Client: The target is a Trp operon repressor family protein from Bacillota: MPRNQKREHSMALYEAILDLKDVDECRRFFEDLCAATELQTMEQRFDVASLLMNDEVYTEIAKKTNASSATISRVNRMLNFGTGVLPEIIRTRLENGKIPMAVRETKEDGR

The starting nanobody, numbered sequentially along its chain, is: QVQLVESGGGLVQTGGSLRLSCAASGRTSSLVRSGWFRQAPGKEREFVSSINHLTGRTFYANSVKGRFTISRDNAKNTVYLQMNSLKAEDTAVYYCAAGQGYDARTPDPDGYDYWGQGTQVTVSS

The predicted pose of the binder on its target:
Amino acid sequence: MPRNQKREHSMALYEAILDLKDVDECRRFFEDLCAATELQTMEQRFDVASLLMNDEVYTEIAKKTNASSATISRVNRMLNFGTGVLPEIIRTRLENGKIPMAVRETKEDGR
Amino acid sequence: QVQLVESGGGLVQTGGSLRLSCAASGRTSSLVRSGWFRQAPGKEREFVSSINHLTGRTFYANSVKGRFTISRDNAKNTVYLQMNSLKAEDTAVYYCAAGQGYDARTPDPDGYDYWGQGTQVTVSS
């Protein structure tokens, strides 16, 4: 197997996620389930993935998200060699103009 | 399984303009970016400009900002490079490139999977 880990997944978590009704309920669910740093990391990785798919360079992604270069590299590998589900979701979001805003509004700086 | 064909090169005077075209054919739906590179004799191939197919975001090398404009016609699967205010240092073979991977190295030639044969641009005074 390509992955070094072959385990049975607990499906209860995924089934519960599918029962969430809106964004606010989803946010509260993950706030309850995750440590704050875990949630921040997941949110950061999603933003990094979106910016990578918008062809932003590592230095700009790091500035916008505060992610390390190691994190950005790991997300890049996941986008290209993972299951394919996340990049398809992000592609649709980007085509609909949903690009994450991770920087302050200081547009006179040009970056 | 993707073919890229450049056109529009030629001889032009300093200060003049040219518009390059890059027509893509084959399995083009997998492409997520297109770009232009150029190579002068004895020099390494250098990045000129790129456009993201998903968002339309564009990138430019510093040496061409304000003078060159990249655009894409989705219906024709064609990418254009409008080159204005041409200088002698713009003389080079211009290559169209296209990529399908999610690379953070847009100016890097290794981020592109398909390449055209190139079109010569010569700027004379």

Consultant: All structures and binding outcomes here come from computational prediction, with no experimental measurement.

Client: The first trial combines p.Gly101Phe and p.Asp103Asn in CDR3. What happens?

Consultant: The pair is predicted to bind better and becomes the current lead. Gly101 hardly reached the target's Asn80, whereas Phe101 rests against Asn80 and Phe81. Asn103, like the aspartate before it, only grazes the target's Asn76. Added nonpolar contact or removal of a negative charge could each help, but this trial cannot separate them.

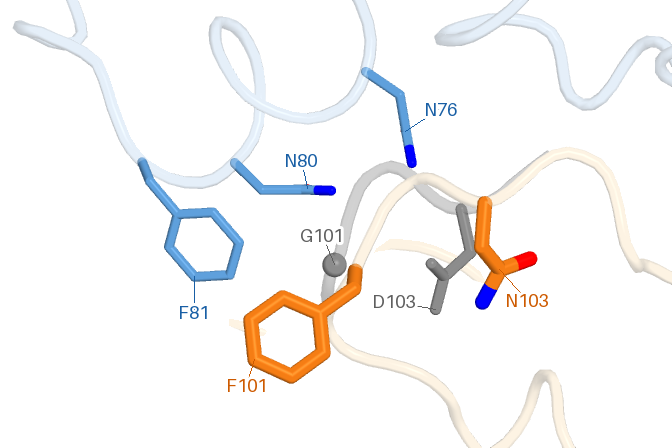
Mutations p.Gly101Phe and p.Asp103Asn near target Asn76, Asn80 and Phe81, with old side chains gray, new ones orange and target residues blue. These views use one predicted model apiece and draw its polar contacts as dashes; some don't hold up in repeat predictions, and the text doesn't count them.

Client: What about p.Phe59Leu in CDR2 with p.Ala104Pro in CDR3?

Consultant: That is a predicted loss. Phe59 lay against the target's Asp55, and leucine makes no lasting contact. Pro104 forms a backbone hydrogen bond with target Tyr58 and trades alanine's contact with Val57 for Leu52. The binder's Arg57 also shifts, losing its salt bridge to target Glu56. Either mutation could be responsible.

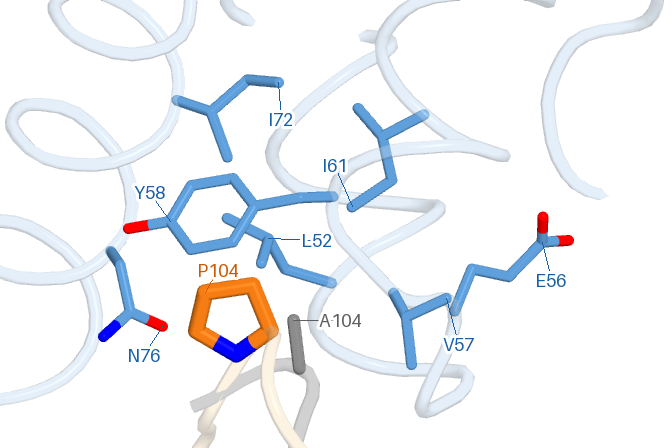
Mutation p.Ala104Pro beside target Leu52, Val57 and Tyr58.

Client: And p.Arg57Leu in CDR2 with p.Ala104Gly?

Consultant: This variant is predicted to bind far worse. Arg57 offered a hydrogen bond to the backbone of target Asn54 and a salt bridge to Glu56, and leucine can make neither. Gly104 gains a backbone bond to target Tyr58 but gives up alanine's packing against Val57 and Tyr58. Both losses may matter.

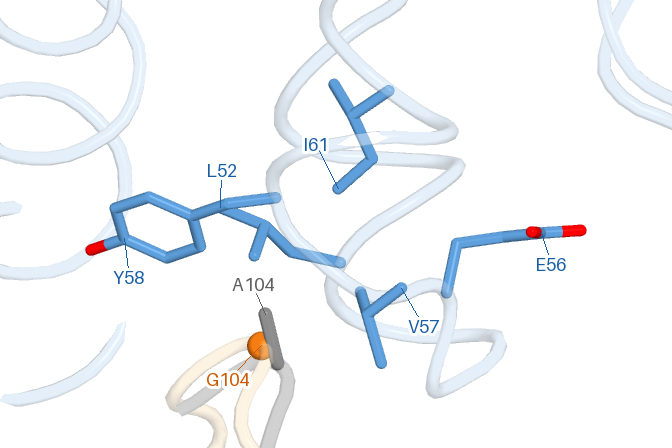
Mutation p.Ala104Gly near target Val57 and Tyr58.

Client: How does p.Arg57Phe fare alone?

Consultant: It is a poorer predicted binder than the current lead. The ring leans on the target's Asn54, but the hydrogen bond and salt bridge are gone. Packing apparently cannot replace arginine's polar interactions here.

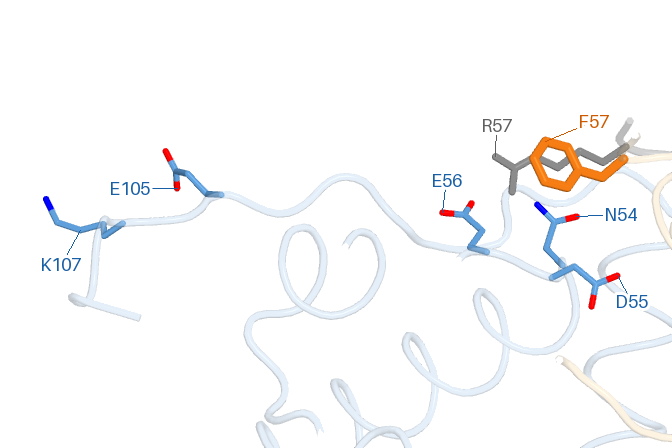
Mutation p.Arg57Phe beside target Asn54, Asp55 and Glu56.

Client: What does p.Tyr102Arg do in CDR3?

Consultant: It brings a large predicted loss. Tyr102 sits against the target's Met53, Leu79 and Asn80, with its backbone hydrogen-bonded to Asn80. The arginine variant cannot be placed reliably on the target. A flexible, charged side chain probably suits this partly hydrophobic patch poorly.

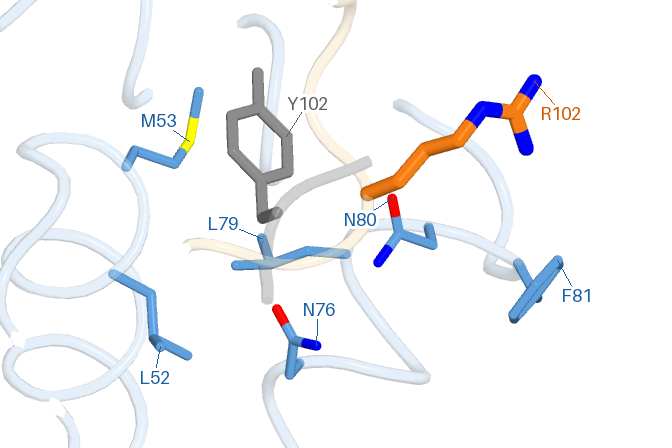
Mutation p.Tyr102Arg near target Met53, Leu79 and Asn80.

Client: And p.Asn52Tyr in CDR2?

Consultant: It is predicted to be severely damaging. The binder's Asn52 hydrogen-bonds to the target's Asp55 and the backbone of Met53. With tyrosine, no dependable arrangement of the complex emerges. A bulky ring is unlikely to reproduce the geometry of that compact amide.

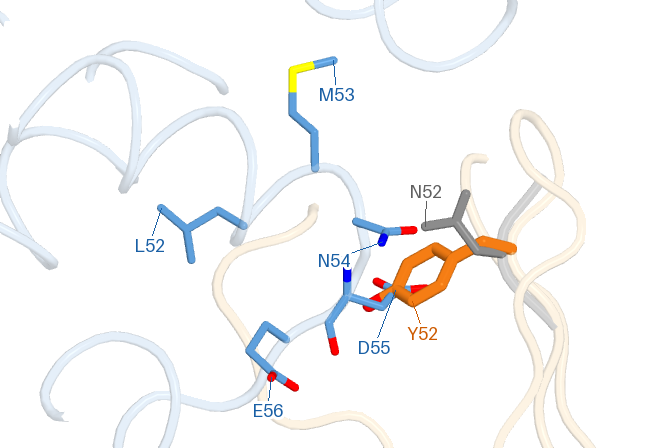
Mutation p.Asn52Tyr, laid onto the earlier design's pose, near target Met53 and Asp55.

Client: What comes of p.Leu54Phe with p.Thr55Pro, both in CDR2?

Consultant: Together they are predicted to bind much worse. Leu54 touched the target's Arg91, while Thr55 hydrogen-bonded to target Asn54 and lay against Leu94. The variant's position is uncertain. Proline removes the hydroxyl and constrains the loop, and phenylalanine adds bulk, so either could be the cause.

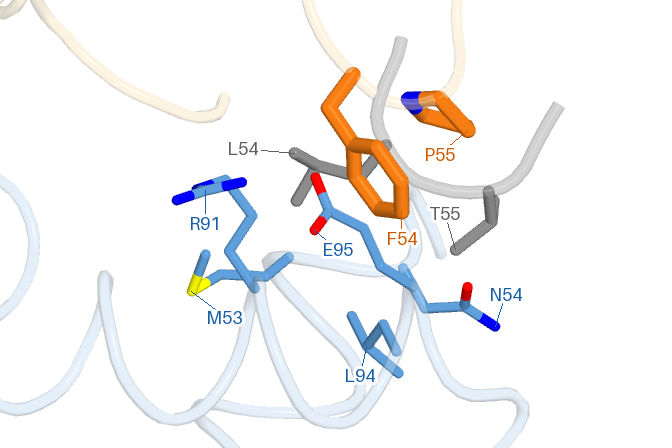
Mutations p.Leu54Phe and p.Thr55Pro near target Asn54, Arg91 and Leu94.

Client: How about p.Tyr102Phe with p.Thr106Gly in CDR3?

Consultant: The predicted loss is large. Phe102 still meets the target's Met53 and Leu79, but its backbone bond moves from Asn80 to Asn76. Gly106 loses threonine's faint contact with target Asp55. The whole binder shifts, and its Thr55 lets go of target Asn54. The missing tyrosine hydroxyl might matter, but so might a more flexible loop.

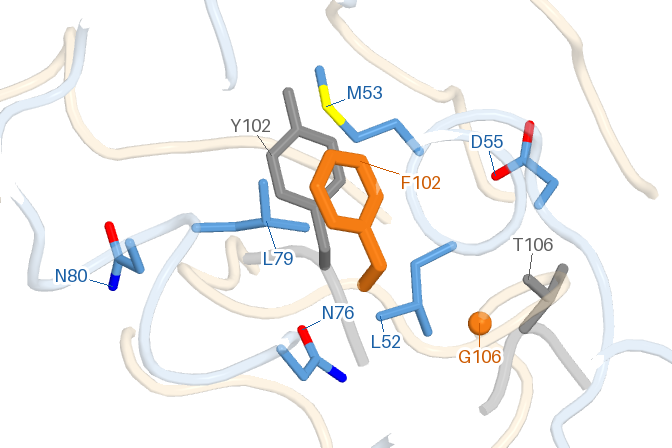
Mutations p.Tyr102Phe and p.Thr106Gly near target Met53, Asp55, Asn76, Leu79 and Asn80.

Client: And p.Tyr102His?

Consultant: This is a far poorer predicted binder, with no trustworthy placement on the target. Histidine is aromatic, but it is smaller and more polar, and may cover the target's Met53 and Leu79 less well than tyrosine.

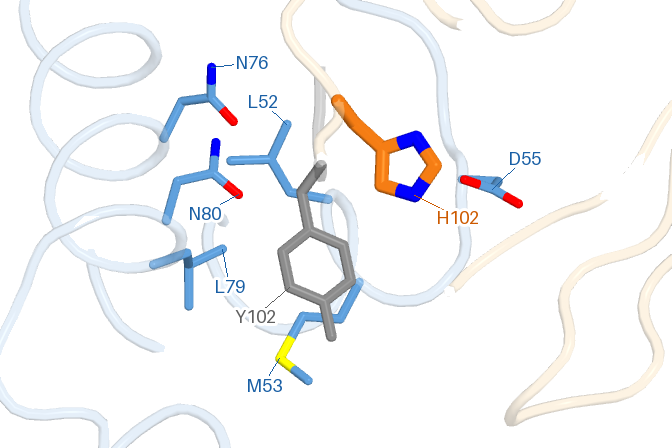
Mutation p.Tyr102His, laid onto the earlier design's pose, near target Met53, Leu79 and Asn80.

Client: What about p.Arg33Asp in CDR1 with p.Asn52Ser?

Consultant: The combination is predicted to be highly damaging. Both original residues engage the target's Asp55, Arg33 through a salt bridge and Asn52 through a hydrogen bond. The variant finds no convincing binding position. Aspartate would face a like charge and serine may fall short, though their effects are not separated.

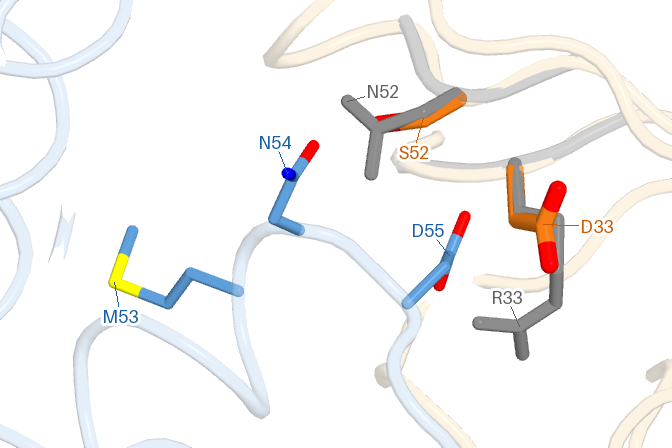
Mutations p.Arg33Asp and p.Asn52Ser, laid onto the earlier design's pose, near target Met53 and Asp55.

Client: How does p.Asn52Val do?

Consultant: It is predicted to bind far worse, and its placement is unresolved. Valine is close to asparagine in size, but its side chain cannot hydrogen-bond to the target's Met53 backbone or Asp55. That suggests a small side chain is not enough without the polar group.

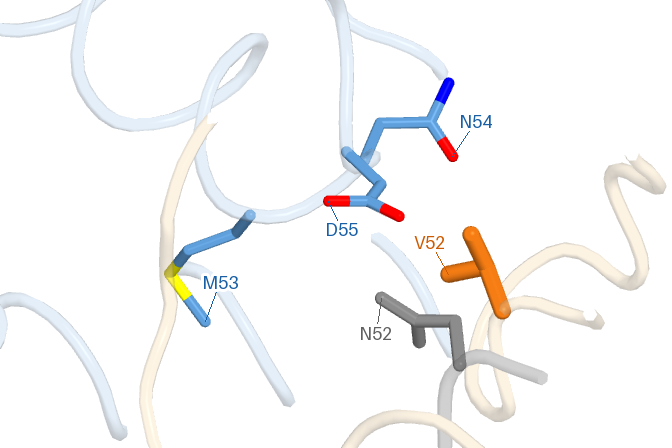
Mutation p.Asn52Val beside target Met53, Asn54 and Asp55.

Client: And p.Asn52Gln with p.Pro107His in CDR3?

Consultant: The pair is predicted to be tolerated, scarcely differing from the current lead, which stays. Gln52 keeps the bond to the target's Met53 backbone and still touches Asp55, though without bonding to it. His107 rests on target Val57, which proline only brushed, while binder Thr55 loses target Asn54. Keeping an amide may preserve what matters at position 52, though histidine could be compensating.

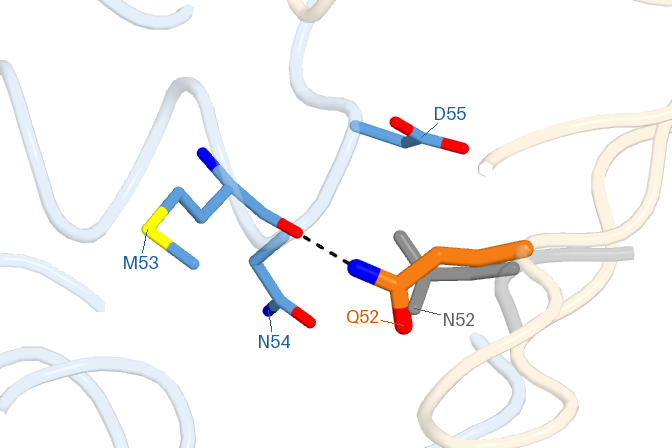
Mutation p.Asn52Gln beside target Met53, Asn54 and Asp55.

Client: What happens with p.Phe101Met?

Consultant: It is predicted to be advantageous and becomes the current lead. Methionine touches the same target residues, Asn80 and Phe81. Nearby, the binder's Tyr102 gains contact with target Pro87, and Asn103 gains a hydrogen bond to the backbone of target Leu52. The flexible side chain may let the loop settle better. The gain comes despite Arg57 losing its salt bridge to target Glu56.

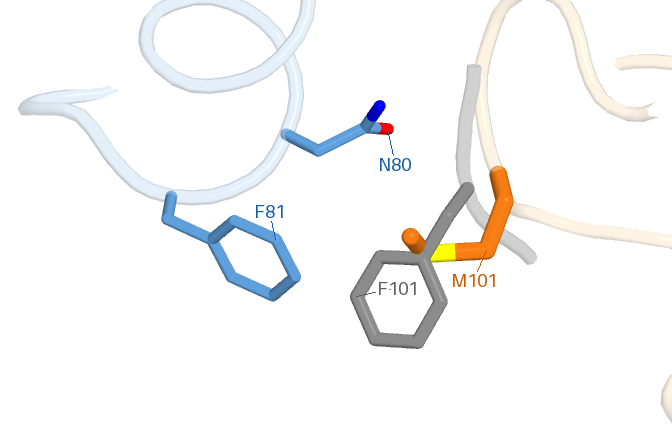
Mutation p.Phe101Met beside target Asn80 and Phe81.

Client: How does p.Tyr102Thr compare with that design?

Consultant: It is a much poorer predicted binder. Threonine hydrogen-bonds to the target's Asn76 and Asn80 and touches Met53 and Leu79, but misses Pro87. The binder's Asn103 also loses its bonds to the backbone of target Leu52 and Glu56. Tyrosine may therefore both fill the patch and position its neighbor.

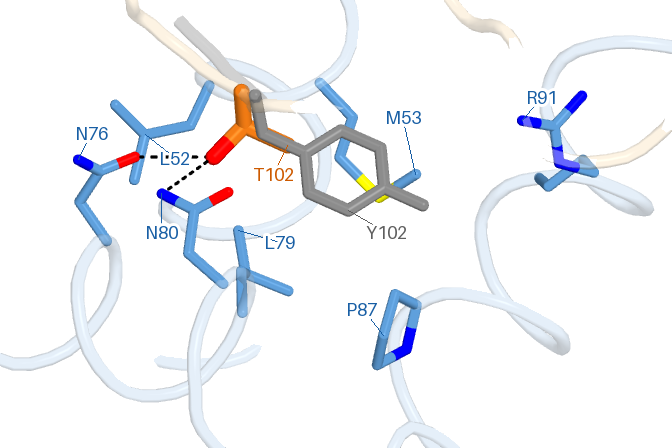
Mutation p.Tyr102Thr near target Met53, Asn76, Leu79, Asn80 and Pro87.

Client: And p.Arg57Tyr?

Consultant: That gives a large predicted loss. Tyrosine lies against the target's Asn54 without making arginine's hydrogen bond to its backbone, and binder Leu54 loses contact with target Met53. Since the current lead already lacks the salt bridge, the backbone bond, lost with every replacement tried, looks the likelier explanation.

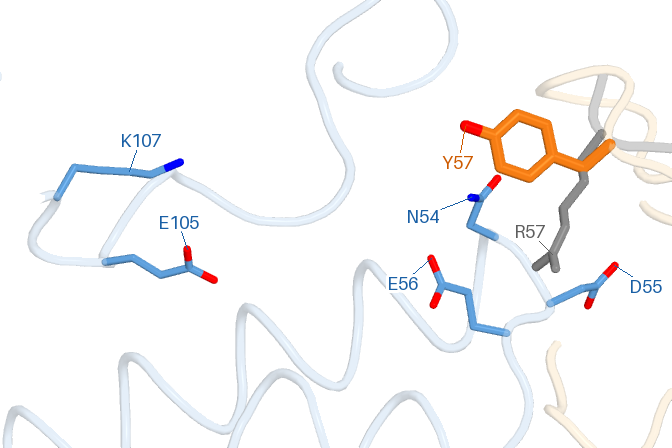
Mutation p.Arg57Tyr beside target Asn54, Asp55 and Glu56.

Client: What about p.Met101Val?

Consultant: Predicted binding is essentially unchanged, and the current lead keeps methionine. Valine only skims the target's Asn80 and no longer reaches Phe81. The contacts do not explain why this costs so little, but they suggest that packing against Phe81 is dispensable.

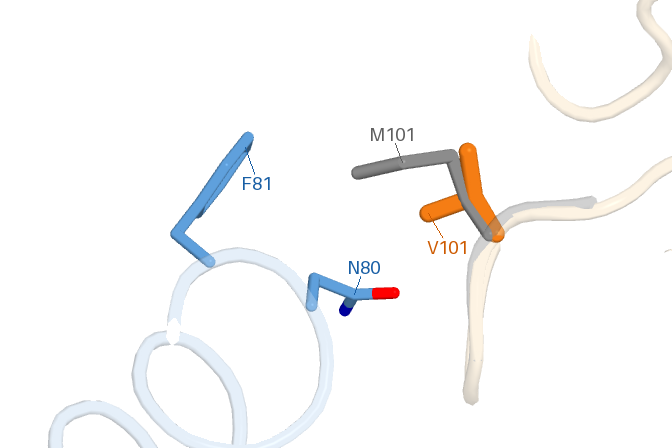
Mutation p.Met101Val near target Asn80 and Phe81.

Client: And p.Tyr102Leu?

Consultant: Leucine is predicted to bind far worse. Tyrosine spanned the target's Met53, Leu79, Asn80 and Pro87, whereas this variant has no reliable docking position. Hydrophobicity alone seems insufficient without tyrosine's shape and reach.

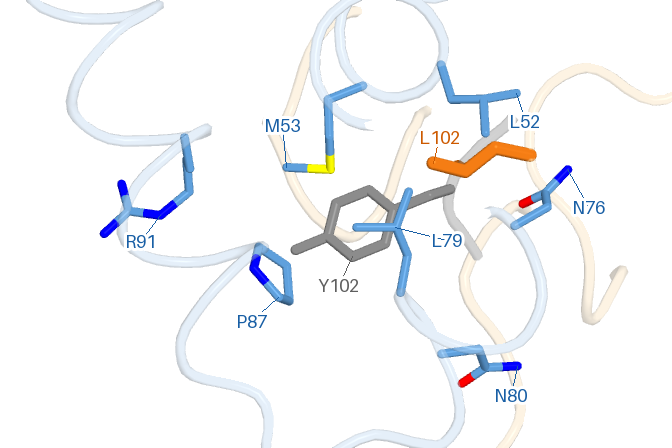
Mutation p.Tyr102Leu near target Met53, Leu79, Asn80 and Pro87.

Client: What do p.Asn103Asp and p.Thr106Asn do together?

Consultant: They are predicted to be very damaging, leaving the complex poorly defined. Asn103 hydrogen-bonded to the backbone of target Leu52 and Glu56, while Thr106 hardly touched Asp55. Aspartate cannot donate such bonds and brings negative charge near acidic target residues. Still, the starting design had Asp103 and formed an interface, so Asn106 may share the blame.

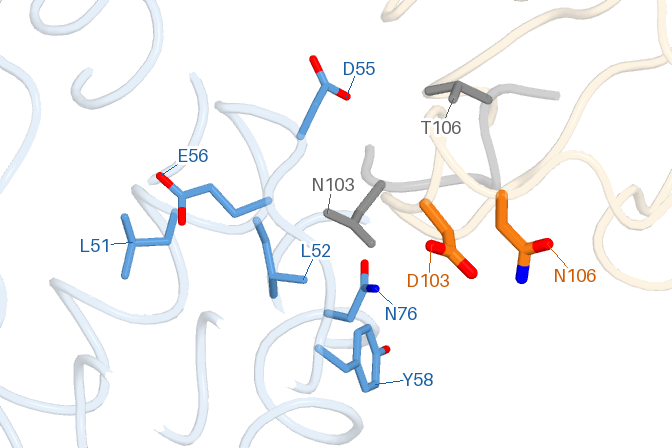
Mutations p.Asn103Asp and p.Thr106Asn near target Leu52, Asp55 and Glu56.

Client: And p.Asn103Val?

Consultant: The result is a large predicted loss. Valine forfeits the hydrogen bonds to the target's Leu52 and Glu56 and only grazes Asn76. Binder Arg57 regains its salt bridge to target Glu56, without rescuing the design. This single mutation supports a role for the amide at position 103.

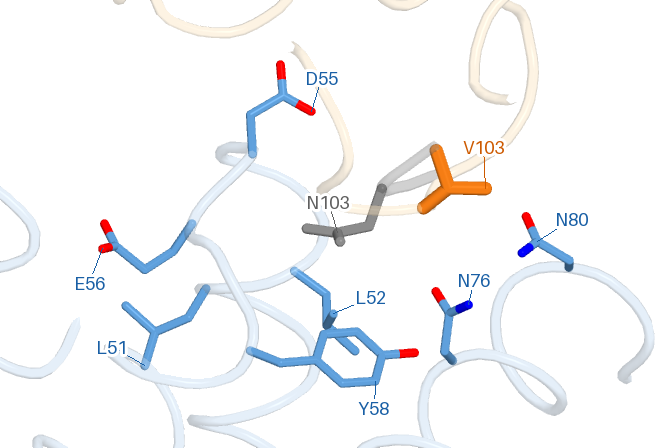
Mutation p.Asn103Val near target Leu52, Glu56 and Asn76.

Client: Which design comes out best overall?

Consultant: The one carrying p.Gly101Met and p.Asp103Asn relative to the start. It is predicted to bind far better than the starting nanobody, with a confidently modelled interface.

Its sequence is: QVQLVESGGGLVQTGGSLRLSCAASGRTSSLVRSGWFRQAPGKEREFVSSINHLTGRTFYANSVKGRFTISRDNAKNTVYLQMNSLKAEDTAVYYCAAGQMYNARTPDPDGYDYWGQGTQVTVSS

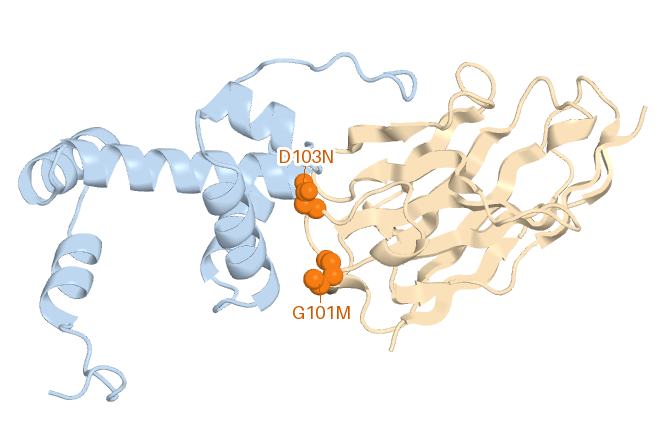
The final complex, with the target pale blue, the binder pale orange and the side chains that differ from the start as orange spheres.

Client: So what does this target want from a binder?

Consultant: The predictions favor hydrogen bonds along the target's stretch from Leu52 to Glu56, especially to its backbone. Binder Asn52 bonds to Met53 and Asp55, Arg57 to Asn54, and Asn103 to Leu52 and Glu56. Keep these polar side chains, although glutamine at 52 is tolerated in one pairing.

They also favor tyrosine at binder position 102, covering target Met53, Leu79, Asn80 and Pro87. Position 101 is more permissive, with methionine or valine preferred over phenylalanine. Binder Arg33 and Phe59 at target Asp55, and binder Leu54 and Thr55 near target Leu94, are worth retaining, though they are only ever changed in pairs.

Avoid replacing Tyr102, or putting nonpolar or aromatic side chains at 52, 57 or 103, and be wary of negative charge facing target Asp55 and Glu56. In these predictions, new packing does not make up for lost hydrogen bonds to the target's backbone.